Biochemist: The target is a DUF2513 domain-containing protein from Dialister invisus, possibly just one domain of it.

Target sequence: MKRDLDLLRNMLLKIEKLNSANTQITKESFSDLNSDIDLIYYHLQLLNDAGFIESSDISWKLSSNMLVKRLTFSGCEYLDLVRNQGIWENTKSKLIKIGGSASISIIKEVAESVVREGLKTFT

Starting minibinder, 69 residues: NHLYNKKLKELKKEDPKLYKEVIEEQKSNYKKAKKASYDTFGDPKIVAKIVAYHMNLFMNEMYDYLVSQ

Here is the predicted structure of the unmutated complex.
Amino acid sequence: MKRDLDLLRNMLLKIEKLNSANTQITKESFSDLNSDIDLIYYHLQLLNDAGFIESSDISWKLSSNMLVKRLTFSGCEYLDLVRNQGIWENTKSKLIKIGGSASISIIKEVAESVVREGLKTFT
Amino acid sequence: NHLYNKKLKELKKEDPKLYKEVIEEQKSNYKKAKKASYDTFGDPKIVAKIVAYHMNLFMNEMYDYLVSQ
Repeated sequence: MKRDLDLLRNMLLKIEKLNSANTQITKESFSDLNSDIDLIYYHLQLLNDAGFIESSDISWKLSSNMLVKRLTFSGCEYLDLVRNQGIWENTKSKLIKIGGSASISIIKEVAESVVREGLKTFT
Repeated sequence: NHLYNKKLKELKKEDPKLYKEVIEEQKSNYKKAKKASYDTFGDPKIVAKIVAYHMNLFMNEMYDYLVSQ
């Protein structure tokens, strides 16, 4: 399955929103973002591997799933970098120029650079 | 979950070995979901709602598997 950077960002936004409601967050919680539940679960695994969420495994023999507990500190910091739509679109544009495929650490560095560029306009 | 419970009663008579496997999976899944929910929320009322939701999903998926065999 291919990584979808917009999906990762939108899932983090939804986790932040849902976490305040004390409701379960599982692969079924994201059907409005993408109808492919296997792709959703794959992206939950990516968020977990990146250290952006804390979760518990609730898989059983026929169905892989997790219960998302919260955003981690790193998850919150990443979301704050990419939350702004203008910052995010600029970040994606720069990532395309360097080959389109990047690790989470590179995406974070590019987003940080985009923020710094924006701050220079207030001098 | 009416259809699942009816299927289990049939399975107990028709395939006791598979019935036992399904029951053990149900117990294991319930225990896992309950632990995860307590670790996440800590409130028994919230945990009960989440476990009920998860177990209903399990029963629907298991039923579909059993009738597709």

Where is the site?

Structural biologist: It spans the target's loop residues Asn22 to Gln24 and Thr26, helical Glu28, the Ile58 to Ser63 loop, and strand residues Ser56, Asp57 and Leu67 to Lys69. The binder faces it with its second and third helices. Every structure and outcome here is computed, and none is measured. Each step is compared with the template, the best design so far.

Biochemist: We begin with binder Lys32 to Ser and Ile50 to Lys. Lys32 lies against target Ile58, forms a salt bridge with Asp57 and hydrogen-bonds to the Ser59 backbone. Ile50 rests on target Gln24.

Structural biologist: The pair ranks far worse, with no reliable binding mode predicted. Serine is too short and uncharged to replace that salt bridge, a plausible cause, though Lys50 may contribute.

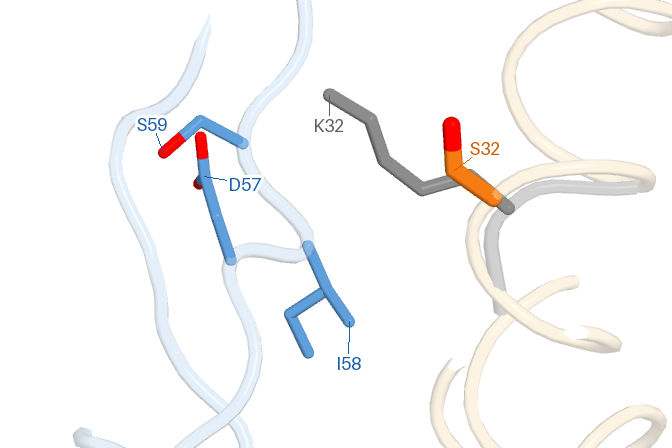
Lys32 to Ser near target Asp57, Ile58 and Ser59, with the old side chain gray, the new one orange and target residues blue. Here and below, any dashes link polar atoms that lie close in one sampled model; some don't hold up in repeat predictions, and the text doesn't count them.

Biochemist: What about binder Glu25 to Leu with Met62 to Glu? Both touch target Trp60, and Glu25 also meets Lys61, hydrogen-bonding to its backbone.

Structural biologist: That is expected to hurt badly, and the binder's placement becomes uncertain. Leucine cannot make that hydrogen bond, and glutamate puts a charge by an aromatic ring; either could matter.

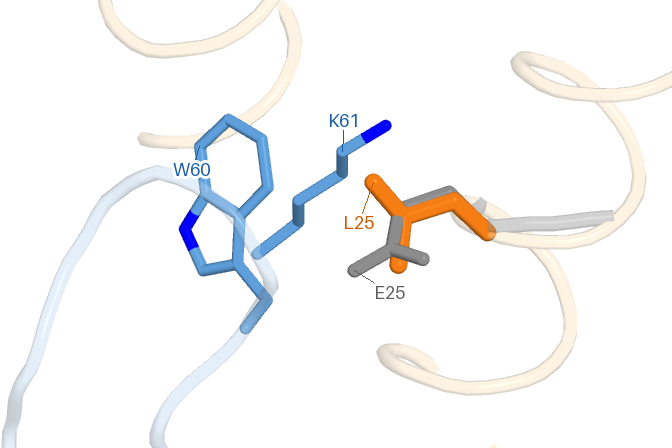
Glu25 to Leu, overlaid on the template's pose, with target Trp60 and Lys61.

Biochemist: Next are binder Ala36 to Phe, Leu57 to Ile and Tyr65 to Phe. Ala36 grazes target Ser56, Ile58 and Leu67, Leu57 contacts Glu28, and Tyr65 contacts Leu62.

Structural biologist: This ranks far lower, without a trustworthy complex. A ring in place of alanine may crowd the target's strands, but the mutations aren't separated.

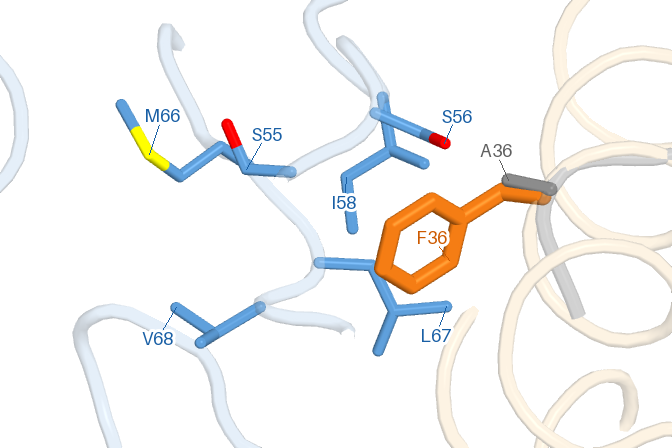
Ala36 to Phe, overlaid on the template's pose, near target Ser56, Ile58 and Leu67.

Biochemist: And binder Thr40 to Ile, Met62 to Phe and Tyr65 to Asp? The old residues touch target Lys69, Trp60 and Leu62, respectively.

Structural biologist: They rank much worse, and no dependable arrangement emerges. Perhaps rigid phenylalanine fits Trp60 less well than flexible methionine, or aspartate suits Leu62 poorly.

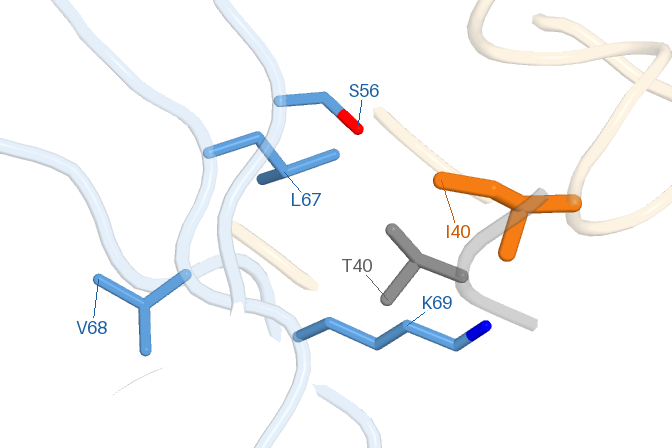
Thr40 to Ile, overlaid on the template's pose, near target Leu67 and Lys69.

Biochemist: Now binder Phe58 to Ile and Glu61 to Lys. Both lie against target Trp60. Glu61 also hydrogen-bonds to Trp60 and Ser63, and sits near the like-charged Glu28.

Structural biologist: Together they are expected to hurt greatly, leaving the docking unresolved. Lysine should remove the repulsion, but losing the hydrogen bonds or Phe58's ring may outweigh that.

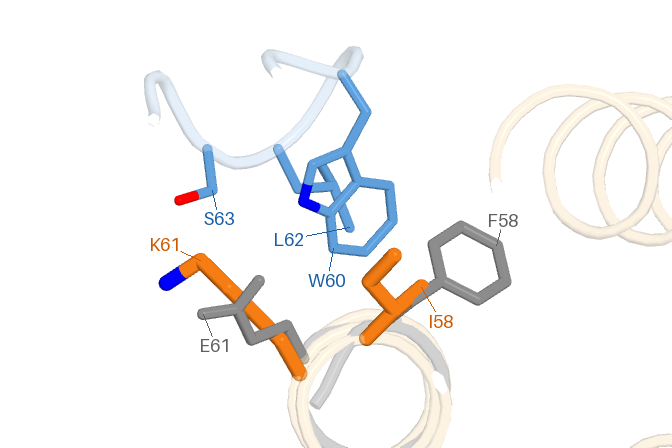
Glu61 to Lys and Phe58 to Ile, with target Trp60, Leu62 and Ser63.

Biochemist: Take binder Asn29 to Asp, Phe58 to Ser and Tyr65 to Arg. The first two contact target Trp60, and the last Leu62.

Structural biologist: The variant ranks far lower and has no convincing placement. I suspect that an added charge and a missing ring make poor surroundings for Trp60.

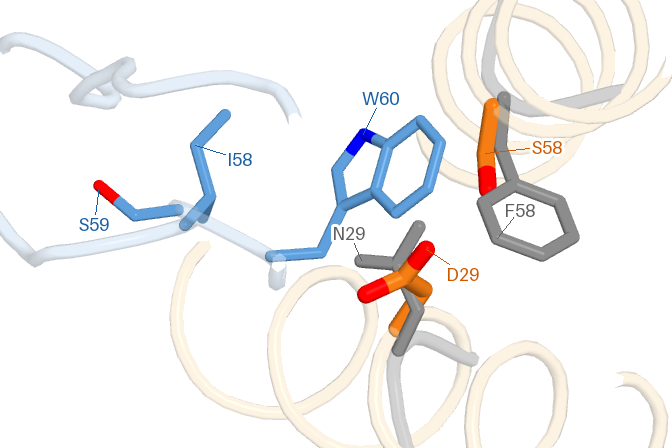
Asn29 to Asp and Phe58 to Ser, overlaid on the template's pose, by target Ile58, Ser59 and Trp60.

Biochemist: How about binder Ile46 to Leu and Met62 to Val? Ile46 meets target Asn22, while Met62 meets Trp60.

Structural biologist: These rank far worse too, with the complex uncertain. Every replacement of Met62 so far accompanies a failure, hinting that its length and flexibility matter, though it never changes alone.

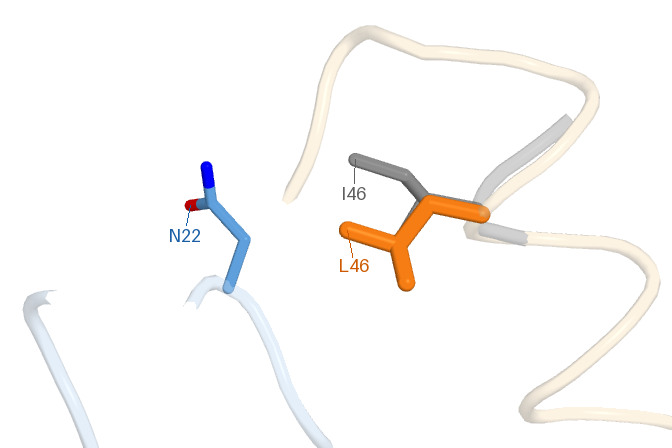
Ile46 to Leu, overlaid on the template's pose, beside target Asn22.

Biochemist: Then binder His54 to Met and Glu61 to Trp. His54 touches target Ile58, and Glu61 has its hydrogen bonds to Trp60 and Ser63.

Structural biologist: That is expected to hurt severely, and no credible fit is predicted. Tryptophan may be too bulky beside the target's own tryptophan, or the histidine may be needed.

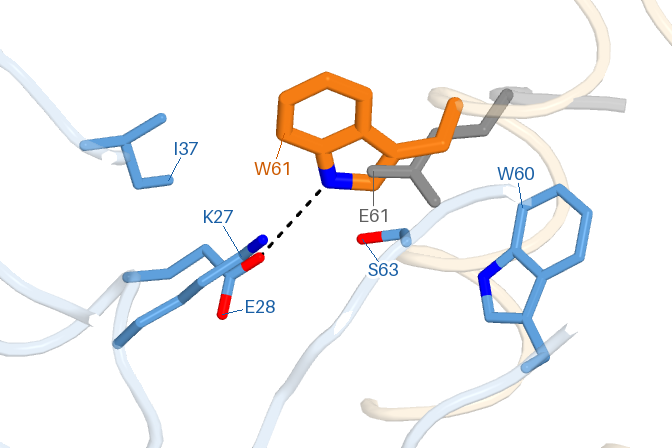
Glu61 to Trp, with target Glu28, Trp60 and Ser63.

Biochemist: What of binder Leu57 to Phe alone? The leucine rests against target Glu28.

Structural biologist: It ranks worse. Phenylalanine still meets Glu28, and binder Ala36 settles against target Leu67, so the contacts don't explain the drop.

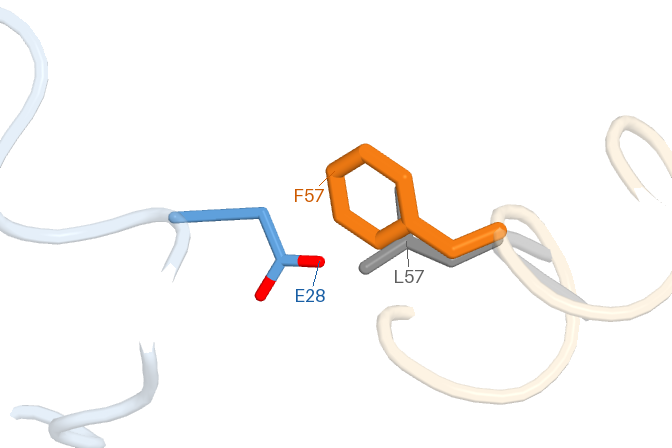
Leu57 to Phe beside target Glu28.

Biochemist: And binder Ile50 to Ala, where the isoleucine leans on target Gln24?

Structural biologist: This ranks better and becomes the template. Alanine only brushes Gln24, but binder Phe41 now contacts that glutamine. Trimming the side chain probably gives the target's loop room to settle against the ring.

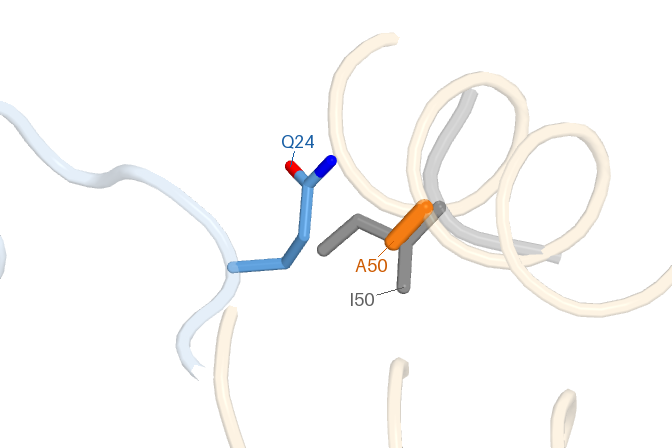
Ile50 to Ala beside target Gln24.

Biochemist: Next come binder Ala33 to Val and Glu61 to Leu. Ala33 hardly reaches target Ile58; Glu61 bonds to Trp60 and Ser63, close to Glu28.

Structural biologist: The pair is expected to help, and both carry forward. Val33 now presses against Ile58. Leu61 gives up the hydrogen bonds but keeps touching Trp60, without repelling Glu28. Binder His54 trades Ile58 for Thr26 and a hydrogen bond to Gln24, while binder Ile46 and Tyr53 loosen from Asn22 and Gln24. Better nonpolar packing and charge relief are both plausible, and neither mutation can take sole credit.

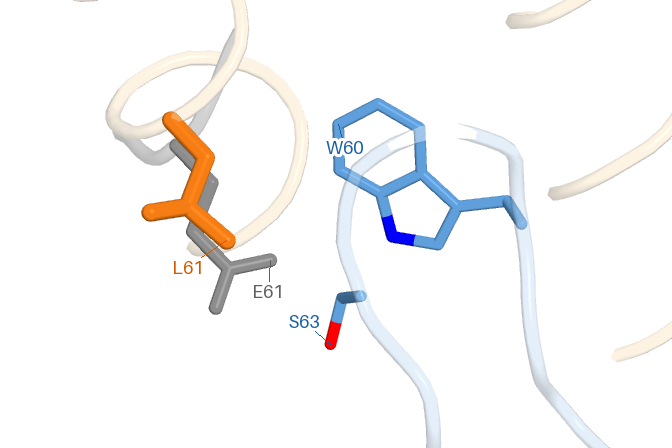
Glu61 to Leu, with target Trp60 and Ser63.

Biochemist: What does binder Phe41 to Tyr do? The ring currently lies along target Asn22, Thr23 and Gln24.

Structural biologist: It ranks lower. Tyrosine retains only Gln24, so its hydroxyl probably stops the ring from nestling into that loop.

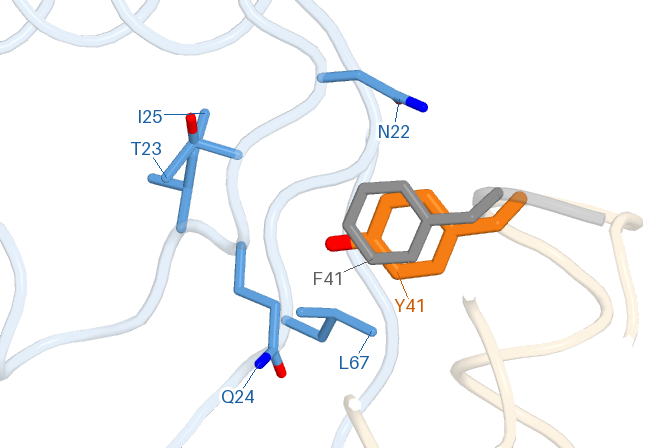
Phe41 to Tyr, with target Asn22, Thr23 and Gln24.

Biochemist: Now binder Glu25 to Lys and His54 to Tyr. Glu25 contacts target Trp60 and bonds to the Lys61 backbone; His54 bonds to Gln24 and touches Thr26.

Structural biologist: That ranks much lower, with no reliable placement. Both hydrogen bonds are at risk: lysine cannot accept one and brings like charge toward Lys61, while tyrosine may be too large for histidine's place.

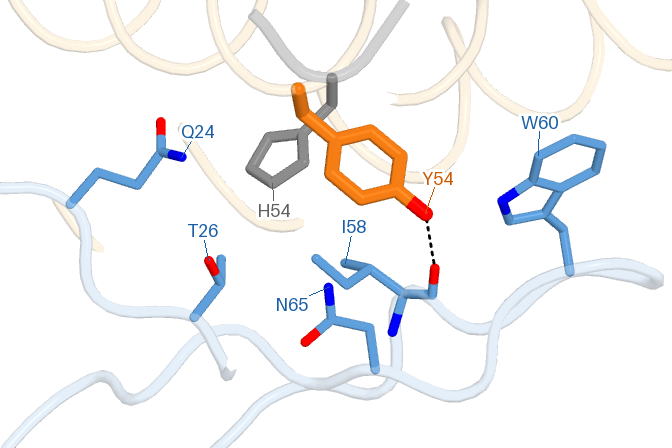
His54 to Tyr, with target Gln24, Thr26, Ile58 and Trp60.

Biochemist: And binder Ala36 to Ser by itself? The alanine just skims target Ser56, Ile58 and Leu67.

Structural biologist: It is expected to hurt a great deal. Serine skims the same residues plus Asp57, so the contacts say little about why. Possibly a hydroxyl is costly to bury beside Ile58 and Leu67, or serine weakens the helix.

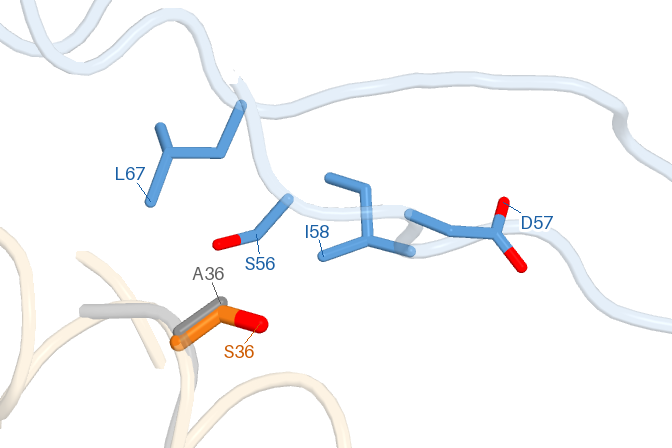
Ala36 to Ser among target Ser56, Asp57, Ile58 and Leu67.

Biochemist: Consider binder Glu25 to Leu, Phe41 to Tyr and Tyr53 to His. Glu25 holds target Trp60 and Lys61, Phe41 covers Asn22 to Gln24, and Tyr53 lightly touches Gln24 and Glu28.

Structural biologist: The set ranks far worse. Leu25 loses Trp60 and the backbone bond, barely reaching Lys61. Tyr41 keeps only Gln24, and His53 merely brushes it, though binder Thr40 gains Leu67. Tyr41 alone costs less, so losing Glu25's contacts probably adds to the damage.

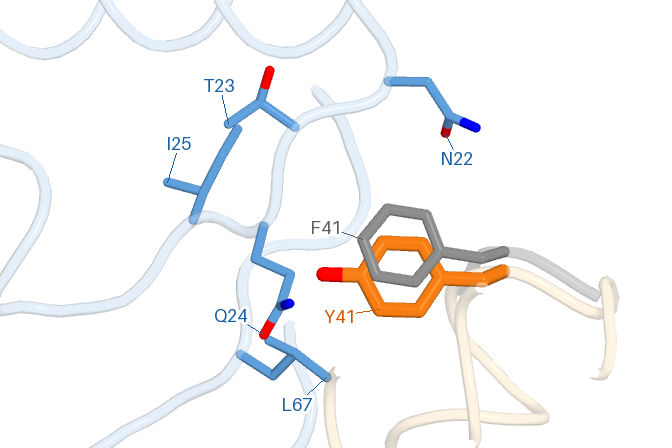
Phe41 to Tyr beside target Asn22, Thr23, Gln24 and Leu67.

Biochemist: What about binder Asn29 to Phe, Ser37 to Ala and Leu57 to Met? Asn29 contacts target Trp60, Ser37 grazes Leu67, and Leu57 meets Glu28.

Structural biologist: This ranks higher, and all three enter the template. Phe29 spans Ile58 and Trp60, while Ala37 and Met57 only brush Leu67 and Glu28. Binder Thr40 gains Leu67, and His54 loses Thr26. A ring joining two hydrophobic side chains is an appealing explanation, but alanine also favors helices, and nothing isolates either effect.

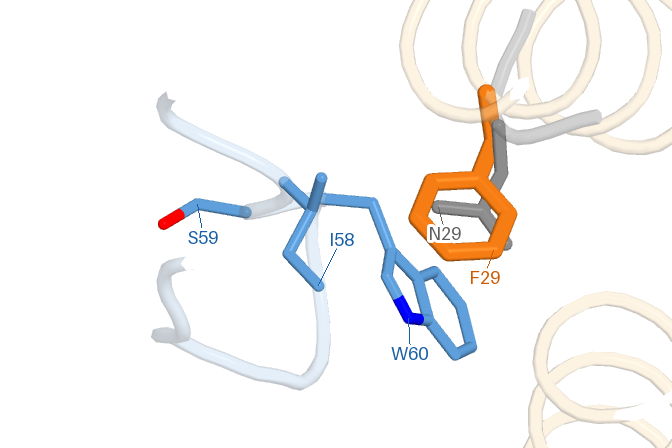
Asn29 to Phe, with target Ile58, Ser59 and Trp60.

Biochemist: Then binder Tyr65 to Arg alone, where the tyrosine lies against target Leu62.

Structural biologist: It ranks about the same, so the template keeps tyrosine. Arginine also meets Leu62, presumably through its aliphatic stem. That suggests the earlier failure containing Arg65 owes more to Asp29 or Ser58, although the template differs.

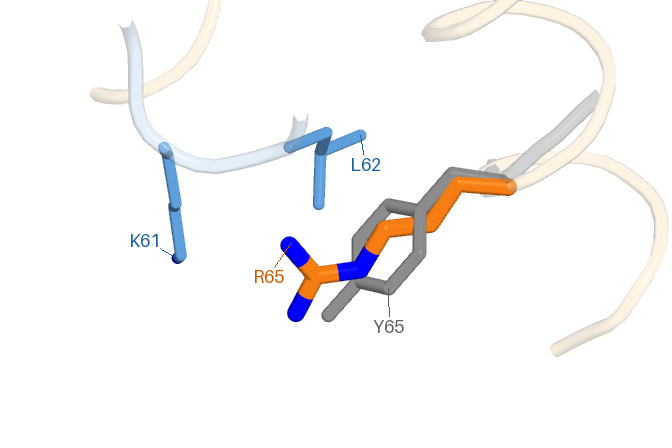
Tyr65 to Arg, with target Lys61 and Leu62.

Biochemist: Next, binder Phe29 to Ser, Lys32 to Arg and Ala36 to Met. Phe29 covers target Ile58 and Trp60, Lys32 engages Asp57, Ile58 and Ser59, and Ala36 skims Ser56, Ile58 and Leu67.

Structural biologist: They are expected to hurt heavily, and the predicted complex is unreliable. Serine removes the ring, arginine keeps the charge but changes the geometry, and methionine adds bulk. Any could be responsible.

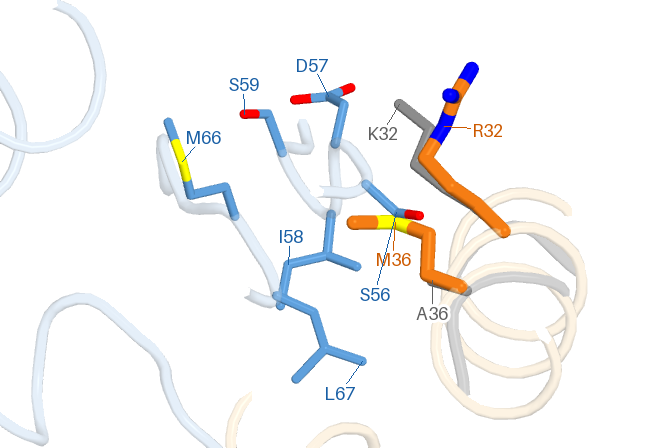
Lys32 to Arg and Ala36 to Met, overlaid on the template's pose, near target Asp57, Ile58, Ser59 and Leu67.

Biochemist: And binder Ala36 to Met with Leu61 to Asp? Ala36 has those same light contacts, and Leu61 lies against target Trp60 and Leu62.

Structural biologist: The result ranks far lower. Met36 presses on Ser56 and Ile58, while binder Phe29 and Val33 both lose Ile58, as though methionine wedges them away. Asp61 keeps Trp60 but loses Leu62, and returns an acid to a largely nonpolar spot.

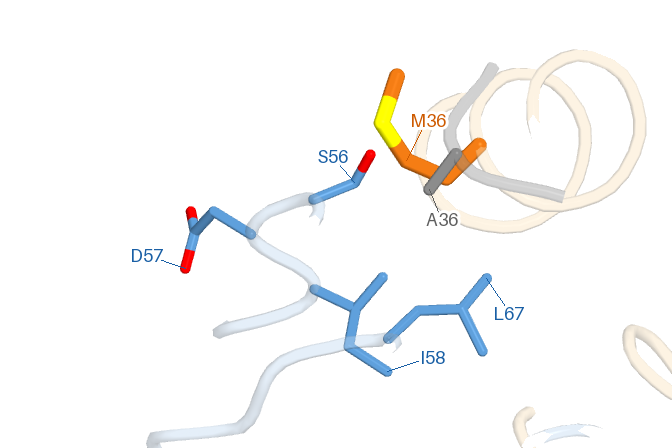
Ala36 to Met among target Ser56, Asp57, Ile58 and Leu67.

Biochemist: Which design comes out best overall?

Structural biologist: The one combining Asn29 to Phe, Ala33 to Val, Ser37 to Ala, Ile50 to Ala, Leu57 to Met and Glu61 to Leu. It ranks far better than the start, and its interface is predicted with confidence.

Final sequence: NHLYNKKLKELKKEDPKLYKEVIEEQKSFYKKVKKAAYDTFGDPKIVAKAVAYHMNMFMNLMYDYLVSQ

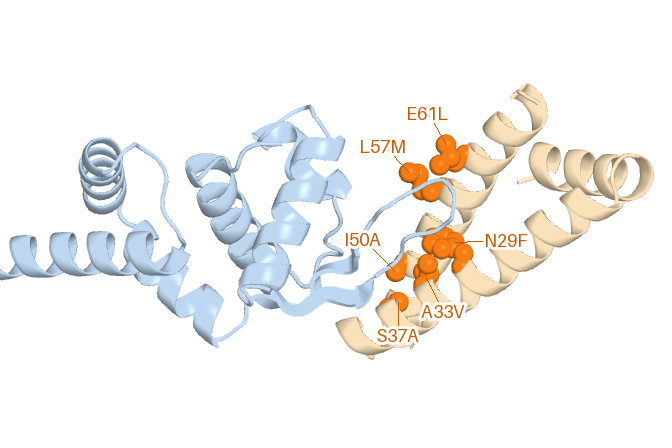
The final complex, with the target pale blue, the binder pale orange and side chains that differ from the start as orange spheres.

Biochemist: So what does this target want from a binder?

Structural biologist: The predictions favor nonpolar cover for its Ile58, Trp60 and Leu62. Binder Phe29, Phe58, Leu61 and Met62 surround Trp60, and Phe29 and Val33 meet Ile58. Position 65, against Leu62, accepts tyrosine or arginine.

They also favor keeping the binder's polar anchors: Glu25 to the target's Lys61 backbone, Lys32 to Asp57 and the Ser59 backbone, His54 to Gln24, and the Asp39 backbone to Lys69, with Thr40 alongside Leu67 and Lys69. Much of this rests on modelled contacts and combined mutations.

Single mutations give the clearest guidance. At the target's Asn22 to Gln24 loop, the predictions prefer phenylalanine to tyrosine at binder position 41 and a small alanine at 50. They disfavor phenylalanine at 57 and serine at 36, where alanine is the safest choice. Less certainly, they argue against bulk at 36 and against charged or very large side chains at 61.